Researcher: A glutamate on one of the target's helices lies in the middle of the site, facing an arginine from the binder. The target is a class I SAM-dependent methyltransferase, or possibly one domain of it: MNQKLHWNTVYNTKNDVELGWYEKQPQQTLALVERCNLPKTASILNVGAGTTTLIDYLLEQGYQNLIANDLSNIALQHLKERVKKSYNHDLTTICDDLTQPKKLKDIQEIDLWIDRAVLHFFLSEKAISNYFNLIKHTVKINGFVIIAVFALNGAEKCSGLPLKRYNTKMLQYQLGTSFKLVTDFNYTYINPFGGERPYTYTLFQRIG

The starting binder is an antibody Fv: VH: EVQLQQSGTVLARPGTSVKMSCKASGYTFIDHSIHWVKQRPGQGLEWIGSIPPRFDIINYKQKFKGKAKLTAVTSASTAYMEVNSLTNEDSAVYYCTRREGNFRLAYWGQGTLVTVSA VL: DIQMTQTTSSLSASLGDRVTIGCRASQDISNRLNWYQQKPDGAVRLLIYYANKLQSGVPSRFSGSGSGTHFSLTISNLEQEDIGTYFCHQMYSLPFTFGSGTKLEIK

In silico complex, binder last:
Amino acid sequence: MNQKLHWNTVYNTKNDVELGWYEKQPQQTLALVERCNLPKTASILNVGAGTTTLIDYLLEQGYQNLIANDLSNIALQHLKERVKKSYNHDLTTICDDLTQPKKLKDIQEIDLWIDRAVLHFFLSEKAISNYFNLIKHTVKINGFVIIAVFALNGAEKCSGLPLKRYNTKMLQYQLGTSFKLVTDFNYTYINPFGGERPYTYTLFQRIG
Amino acid sequence: EVQLQQSGTVLARPGTSVKMSCKASGYTFIDHSIHWVKQRPGQGLEWIGSIPPRFDIINYKQKFKGKAKLTAVTSASTAYMEVNSLTNEDSAVYYCTRREGNFRLAYWGQGTLVTVSA
Amino acid sequence: DIQMTQTTSSLSASLGDRVTIGCRASQDISNRLNWYQQKPDGAVRLLIYYANKLQSGVPSRFSGSGSGTHFSLTISNLEQEDIGTYFCHQMYSLPFTFGSGTKLEIK
Repeated sequence: MNQKLHWNTVYNTKNDVELGWYEKQPQQTLALVERCNLPKTASILNVGAGTTTLIDYLLEQGYQNLIANDLSNIALQHLKERVKKSYNHDLTTICDDLTQPKKLKDIQEIDLWIDRAVLHFFLSEKAISNYFNLIKHTVKINGFVIIAVFALNGAEKCSGLPLKRYNTKMLQYQLGTSFKLVTDFNYTYINPFGGERPYTYTLFQRIG
Repeated sequence: EVQLQQSGTVLARPGTSVKMSCKASGYTFIDHSIHWVKQRPGQGLEWIGSIPPRFDIINYKQKFKGKAKLTAVTSASTAYMEVNSLTNEDSAVYYCTRREGNFRLAYWGQGTLVTVSA
Repeated sequence: DIQMTQTTSSLSASLGDRVTIGCRASQDISNRLNWYQQKPDGAVRLLIYYANKLQSGVPSRFSGSGSGTHFSLTISNLEQEDIGTYFCHQMYSLPFTFGSGTKLEIK
């Protein structure tokens, strides 16, 4: 199945509150962003952003240098329009595949990489390797990486798609010795349908 | 024309609470955050917190967490602030103001005077 | 929290004067500094945003300058209606703090 077609269909046919990953208040991710103690001029890349509420929270907190990536051009269009309406802000969006990046290859010197519920959809070793190589290409020395994905005791599918689950050690292994763990925690997200979704939340800093 | 109409003067006793309103008109209410500002008699302006009605992204200055509660009712285009456990230090004029773009508070209500007396 | 310092608490000037009010931030705020006027009746209005941009409807005798941590509001050709208290305000980082204010009086 074409993954882009899948996500375009989801975002074209469902309201945000009907999404199984919807967060009205992304408190766990925001707590990790605060932990980074970044200046408000910092560059932040949110990958697989969809129609996330996180961008609105970051704008309310004073961050302006924001880049949203997703495979779905429909999701990015919705996000860009909402942000323009609410903040008069021209959000930078990049429609690109994280496992076969084209436009994202031109992005460097990012202060913060944010992934919530995206990496776990990548199943092949090649796709996972390309994803982590992109992180190493884009995140600057002393920059940060937030990855939040289904924990090992989490669900095996999301949005009808199979997924790979993680713990902190697996994520550290993929990032390698150039990144150090700053903090991690488990959090059980309750989706809009009442379903429990255990997540592993991690914050890493690039040291080399 | 953007307007913020605040509720009238409140005379309150210590230990009670007060809930004041800020009714917005002239724009799409969910598209702009409302900020609240306190001014004690003879003192300067002090930022309390903010609420954007779309996602209820409520931010408080630390000293006001648990003291002030910000809410919004979208169907009435109205933001509210409740101040609990009133003391003489809560006697102030309270302003609501609307954010414009990202970096400015361009529209101000007329203020609500709250006087707390034993 | 970012502290905003206005060392001059009050200032007396004559009609027609050029008046400058200063404000210092405790850190670089990326020019996300605003100036507000509070009239004696309590009414508040925005004068300047992003350090030097004039708000629509505000007379051009008001101007802002500065960058980094040091900022100024200048009122050229002072008029009677300019009596009031002037506050700087940063919108760089939460909580969005105000300066203590500078009261302007006509002598």

Modeller: That glutamate is E60. Target residues have no prefix, H: and L: mark the binder's heavy and light chains, and numbering runs sequentially along each chain. Every structure and outcome here is a computational prediction, not an assay result.

Researcher: I only have budget for variants that improve binding. Does H:I57M with H:R99K qualify?

Modeller: It doesn't; predicted binding falls sharply. In CDR-H2, H:I57 rests against D56, Y57 and E60, and methionine loses D56. In CDR-H3, lysine keeps the salt bridge H:R99 makes to E60 but not its contact with Y87. Either loss could matter. The starting design remains the running best.

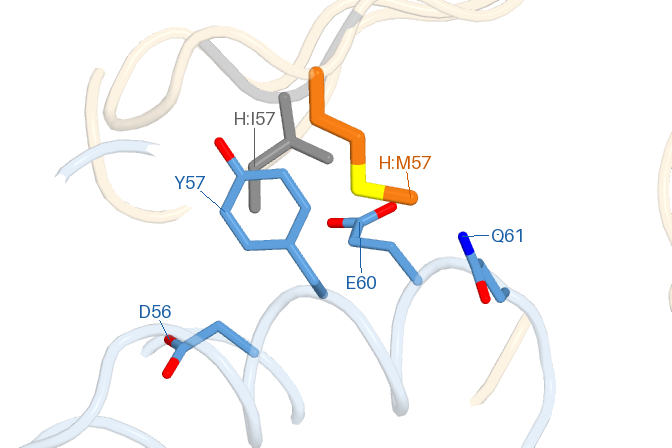
H:I57M near D56, Y57, E60 and Q61, with the old side chain gray, the new one orange and target residues blue, as in every close-up. Dashes in these pictures mark polar contacts in a single prediction; the description keeps to bonds found in a majority of the models.

Researcher: Does L:Y92I undermine what the running best already does well?

Modeller: Yes, predicted binding is far weaker. This CDR-L3 tyrosine lies against K40 and hydrogen bonds to its backbone. Isoleucine has neither ring nor hydroxyl, which may explain why the variant cannot be placed reliably on the target.

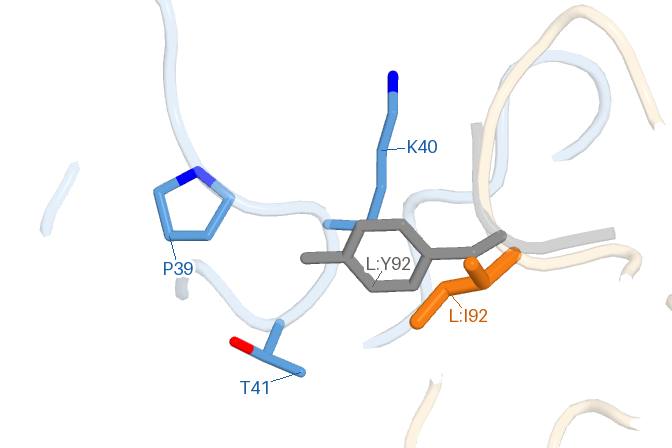
L:Y92I beside P39, K40 and T41.

Researcher: Sort L:N31G into one of three bins: stronger binder, weaker binder, or no change.

Modeller: Essentially no change is predicted. Neither residue makes lasting target contact from this CDR-L1 position. Elsewhere H:D56 gains a hydrogen bond to Q25, without evident benefit. The running best stands.

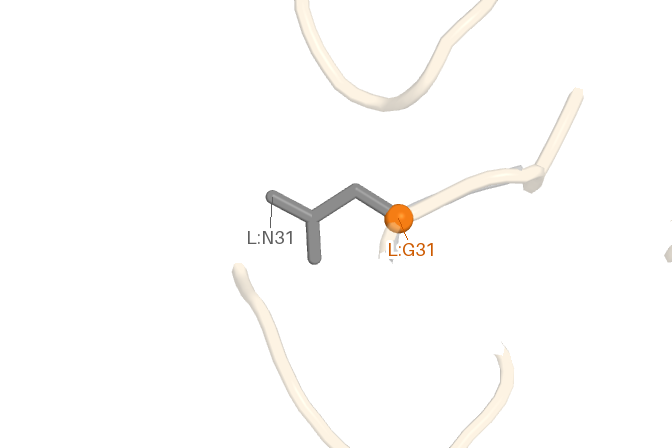
L:N31G, with no target residue near enough to draw.

Researcher: Does H:F55Q with L:R32L earn a place in the budget?

Modeller: No, predicted binding drops steeply. H:F55 in CDR-H2 covers T53, D56 and R82, while L:R32 in CDR-L1 hydrogen bonds to the G62 backbone. The pair removes both an aromatic surface and a hydrogen-bond donor. The variant's placement is too uncertain to read contacts from, and neither mutation can be singled out.

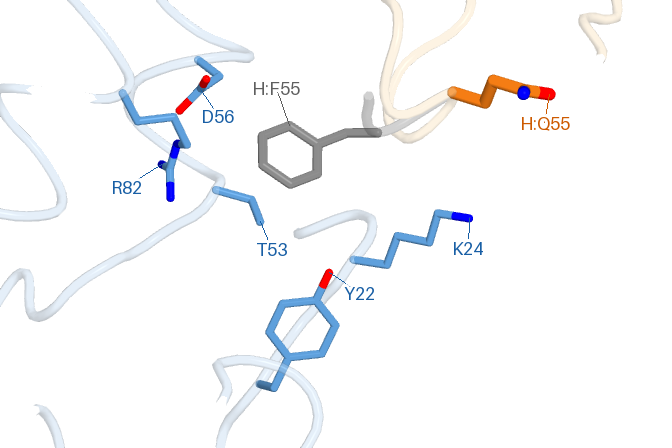
H:F55Q, laid onto the earlier design's pose, near Y22, K24, T53, D56 and R82.

Researcher: Does H:R104G undercut the running best?

Modeller: No, it builds on it, with stronger predicted binding, and becomes the running best. Neither residue at this CDR-H3 position holds on to the target. However, nearby H:N102 gains hydrogen bonds to H89 and the Y87 backbone, and the H:D31 backbone gains one to S86. Glycine's flexibility may let the loop settle better.

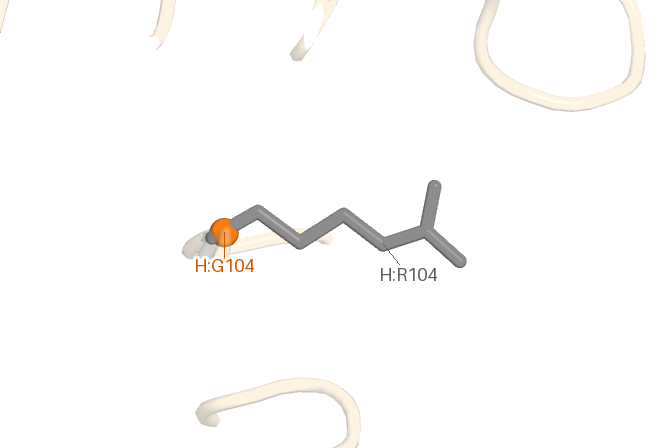
H:R104G, with no target residue within drawing range.

Researcher: Which bin takes H:F55M with H:N102Q?

Modeller: Weaker binder, by prediction. Methionine covers T53, D56 and Y57, as H:F55 now does. In CDR-H3, glutamine keeps the Y87 backbone bond and reaches L59, but gives up Q64 and H89. Hydrogen bonds from L:R32 to G62 and L:Y50 to Q64 also go. This step cannot divide the cost between the mutations.

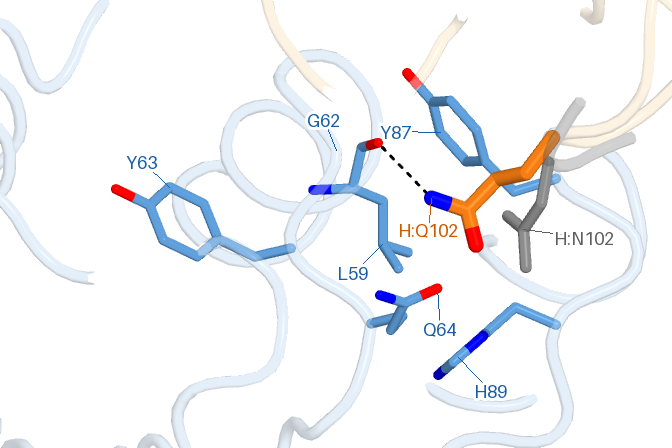
H:N102Q among L59, G62, Y63, Q64, Y87 and H89.

Researcher: Is H:D31S worth paying for?

Modeller: No, modelled binding goes far down. In CDR-H1, serine keeps the backbone hydrogen bond to S86 but loses the aspartate's contact with K85, and H:N102 loses its Y87 backbone bond. A negative charge probably suits the neighbouring lysine, though no salt bridge is modelled.

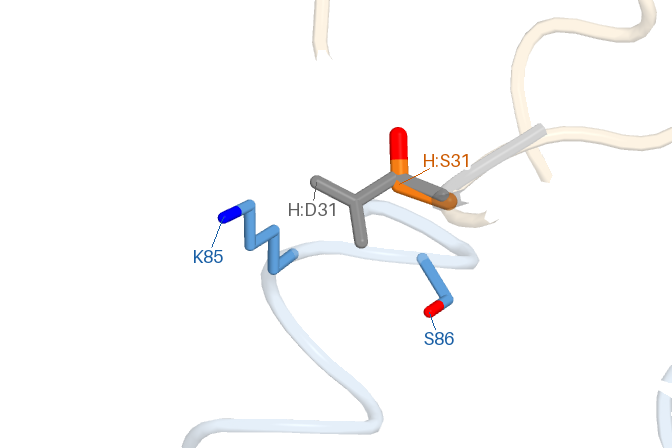
H:D31S beside K85 and S86.

Researcher: Does L:L94D erode what the running best does well?

Modeller: Yes, badly, according to the prediction. Like leucine, aspartate touches Q61 from CDR-L3, and it adds a salt bridge to K40. But the hydrogen bonds from H:N102 to H89, L:R32 to G62 and L:Y50 to Q64 disappear. The new charge pair seems to come at the expense of the wider fit.

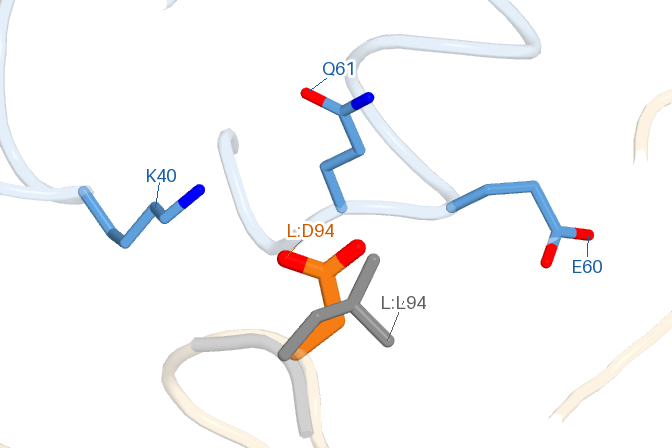
L:L94D near K40, E60 and Q61.

Researcher: Stronger, weaker or unchanged for H:I57V with H:N102Y?

Modeller: Much weaker, as predicted. Valine keeps isoleucine's Y57 contact and adds Q25. Tyrosine retains Q64 and the Y87 backbone bond, and reaches L59, but loses H89. The salt bridge from H:R99 to E60 also breaks. The contacts don't reveal which mutation is responsible.

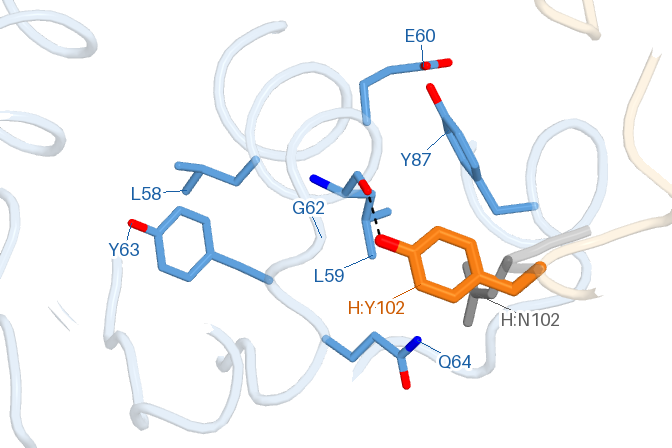
H:N102Y among L58, L59, E60, G62, Y63, Q64 and Y87.

Researcher: Does H:F103N qualify for the budget?

Modeller: It doesn't; predicted binding is about flat. This CDR-H3 phenylalanine has no steady hold on the target in the running best. Asparagine only grazes N88, while H:N102 loses its bond to H89. The ring appears dispensable, but the running best stays.

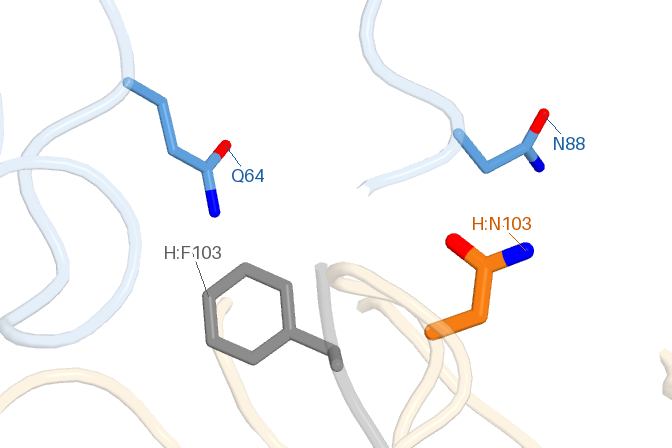
H:F103N near Q64 and N88.

Researcher: Does H:F55H undermine the running best?

Modeller: Yes, predicted binding weakens. Histidine keeps the contacts with T53, D56 and Y57 and even adds a hydrogen bond to Y57. That patch probably favors phenylalanine's larger, nonpolar ring, since burying a polar group can cost more than its hydrogen bond repays.

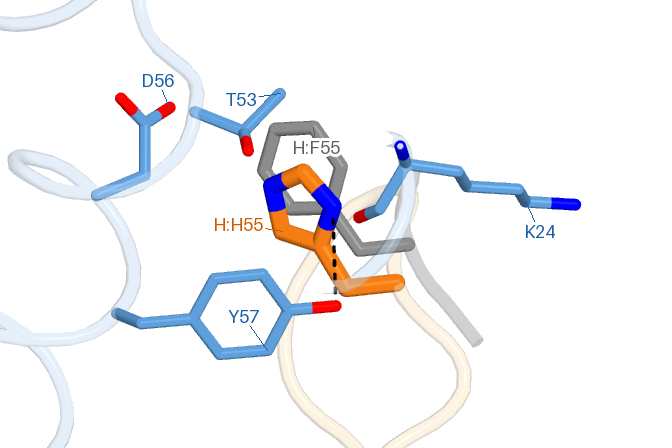
H:F55H beside K24, T53, D56 and Y57.

Researcher: Where would you sort H:N102L with H:F103P?

Modeller: Among the predicted stronger binders, and both carry into the new running best. Leucine trades the H89 hydrogen bond for a fit against L59, Q64, Y87 and H89, keeping the Y87 backbone bond. Proline stays clear of the target but may stiffen CDR-H3. Nonpolar contact could explain the gain, though neither mutation is tested alone. It comes despite losing the H:R99 salt bridge to E60.

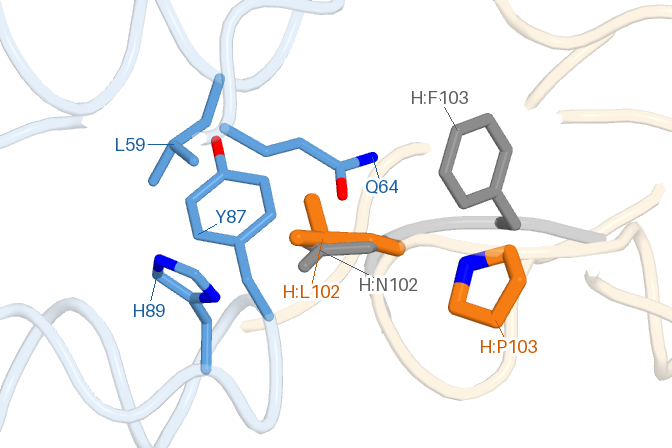
H:N102L and H:F103P with L59, Q64, Y87 and H89.

Researcher: Should I spend budget on L:Y92Q?

Modeller: No, computed binding falls a long way. Glutamine abandons K40 and bonds to the G62 backbone instead. L:R32 switches from G62 to Q64, and L:Y50 loses Q64. Recovering the H:R99 salt bridge doesn't compensate. With isoleucine also faring poorly, tyrosine's combination of ring and hydroxyl looks important.

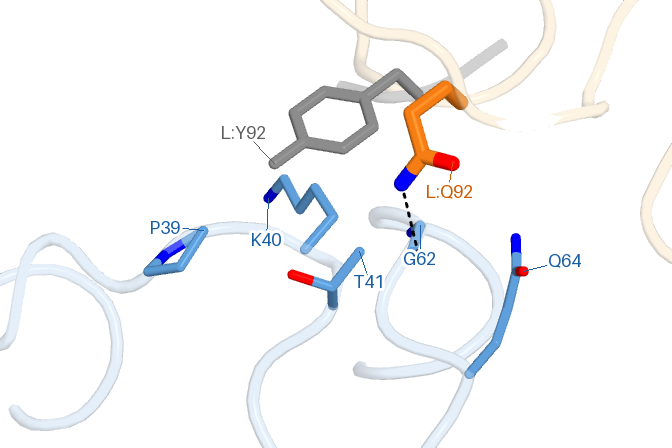
L:Y92Q near P39, K40, T41, G62 and Q64.

Researcher: Does H:I57D with H:N59V set the running best back?

Modeller: Yes, predicted binding is far worse, and no trustworthy binding geometry emerges. In CDR-H2, H:I57 leans on Y57, while H:N59 has no regular target partner. Aspartate near the target's acidic D56 and E60 could be repelled, but valine may contribute too.

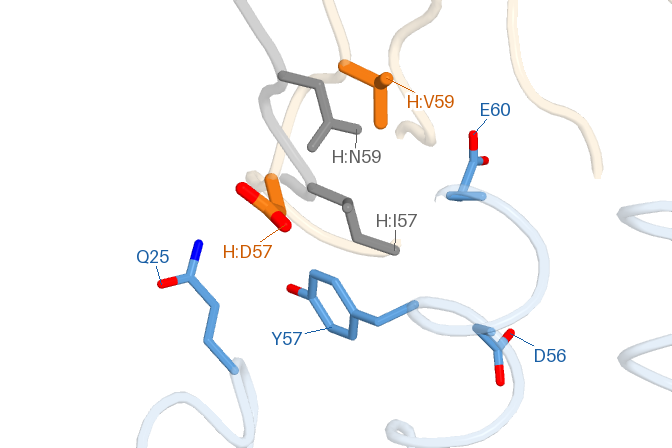
H:I57D and H:N59V near Q25, D56, Y57 and E60.

Researcher: Which bin does H:P52L belong in?

Modeller: Stronger binder, by prediction, so it joins the running best. This CDR-H2 proline only brushes E60. Leucine lightly touches D56, E60 and Y87, and the H:R99 salt bridge to E60 returns. Such faint contacts explain little by themselves; leucine may fill space or let the loops sit better.

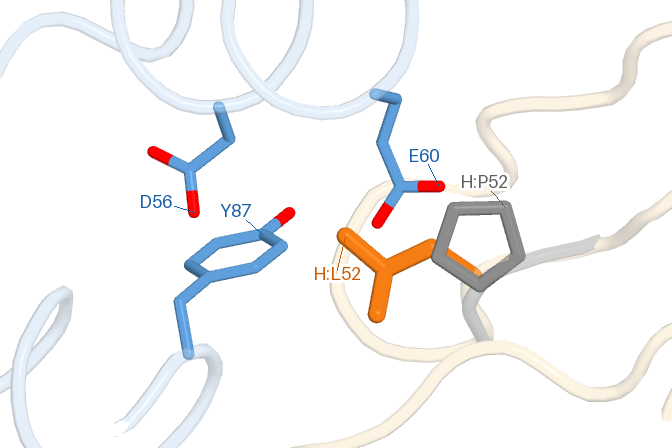
H:P52L beside D56, E60 and Y87.

Researcher: Does H:L102W with L:Y92Q make the budget?

Modeller: It doesn't; predicted binding goes down. Tryptophan keeps Y87 and reaches E60 but loses L59, Q64 and H89. Glutamine touches K40 without tyrosine's backbone bond, and the L:R32–G62 and L:Y50–Q64 bonds go. L:Y92Q already hurts on its own in an earlier design, so tryptophan's share is unclear.

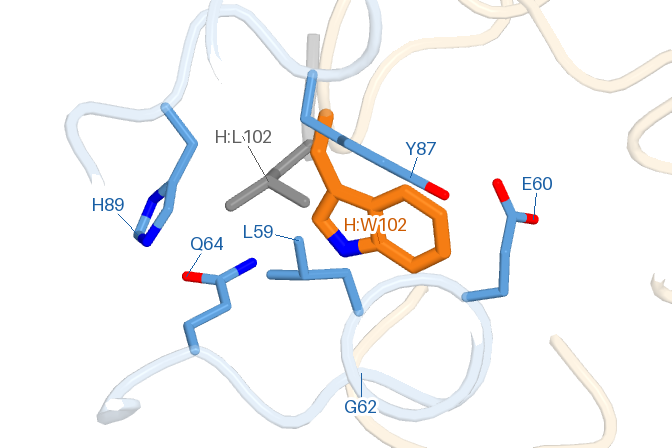
H:L102W among L59, E60, G62, Q64, Y87 and H89.

Researcher: Which design comes out best overall?

Modeller: The one carrying H:P52L, H:N102L, H:F103P and H:R104G. It has a confidently modelled interface and is predicted to bind far better than the start: VH: EVQLQQSGTVLARPGTSVKMSCKASGYTFIDHSIHWVKQRPGQGLEWIGSILPRFDIINYKQKFKGKAKLTAVTSASTAYMEVNSLTNEDSAVYYCTRREGLPGLAYWGQGTLVTVSA VL: DIQMTQTTSSLSASLGDRVTIGCRASQDISNRLNWYQQKPDGAVRLLIYYANKLQSGVPSRFSGSGSGTHFSLTISNLEQEDIGTYFCHQMYSLPFTFGSGTKLEIK

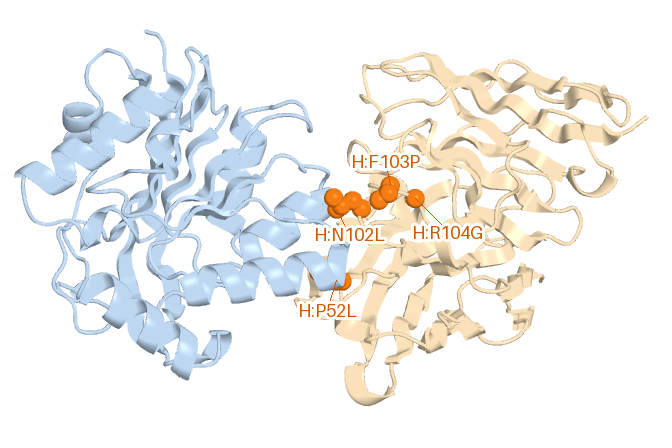
The whole final complex, with the target pale blue, the binder pale orange and side chains that differ from the start as orange spheres.

Researcher: What does this target want from a binder?

Modeller: The predictions favor nonpolar side chains against its helices: phenylalanine at H:55 over T53, D56 and R82, leucine at H:52, and leucine at H:102 among L59, Q64, Y87 and H89. They also support keeping H:I57, although it and H:102 are only ever changed in pairs. Glycine at H:104 seems to help indirectly, and proline suits H:103 alongside H:L102.

Around that core, they favor keeping H:D31 near K85 and S86, L:Y92 on K40, and L:L94 against Q61. The best design also retains salt bridges from H:R99 to E60 and H:D56 to K24, and hydrogen bonds from L:R32 to G62 and L:Y50 to Q64.

They argue against replacing L:Y92, shortening H:D31 to serine, putting a polar residue at H:55, or placing aspartate at L:94 and possibly H:57. A new hydrogen bond or salt bridge is a poor bargain here if it disturbs the surrounding fit.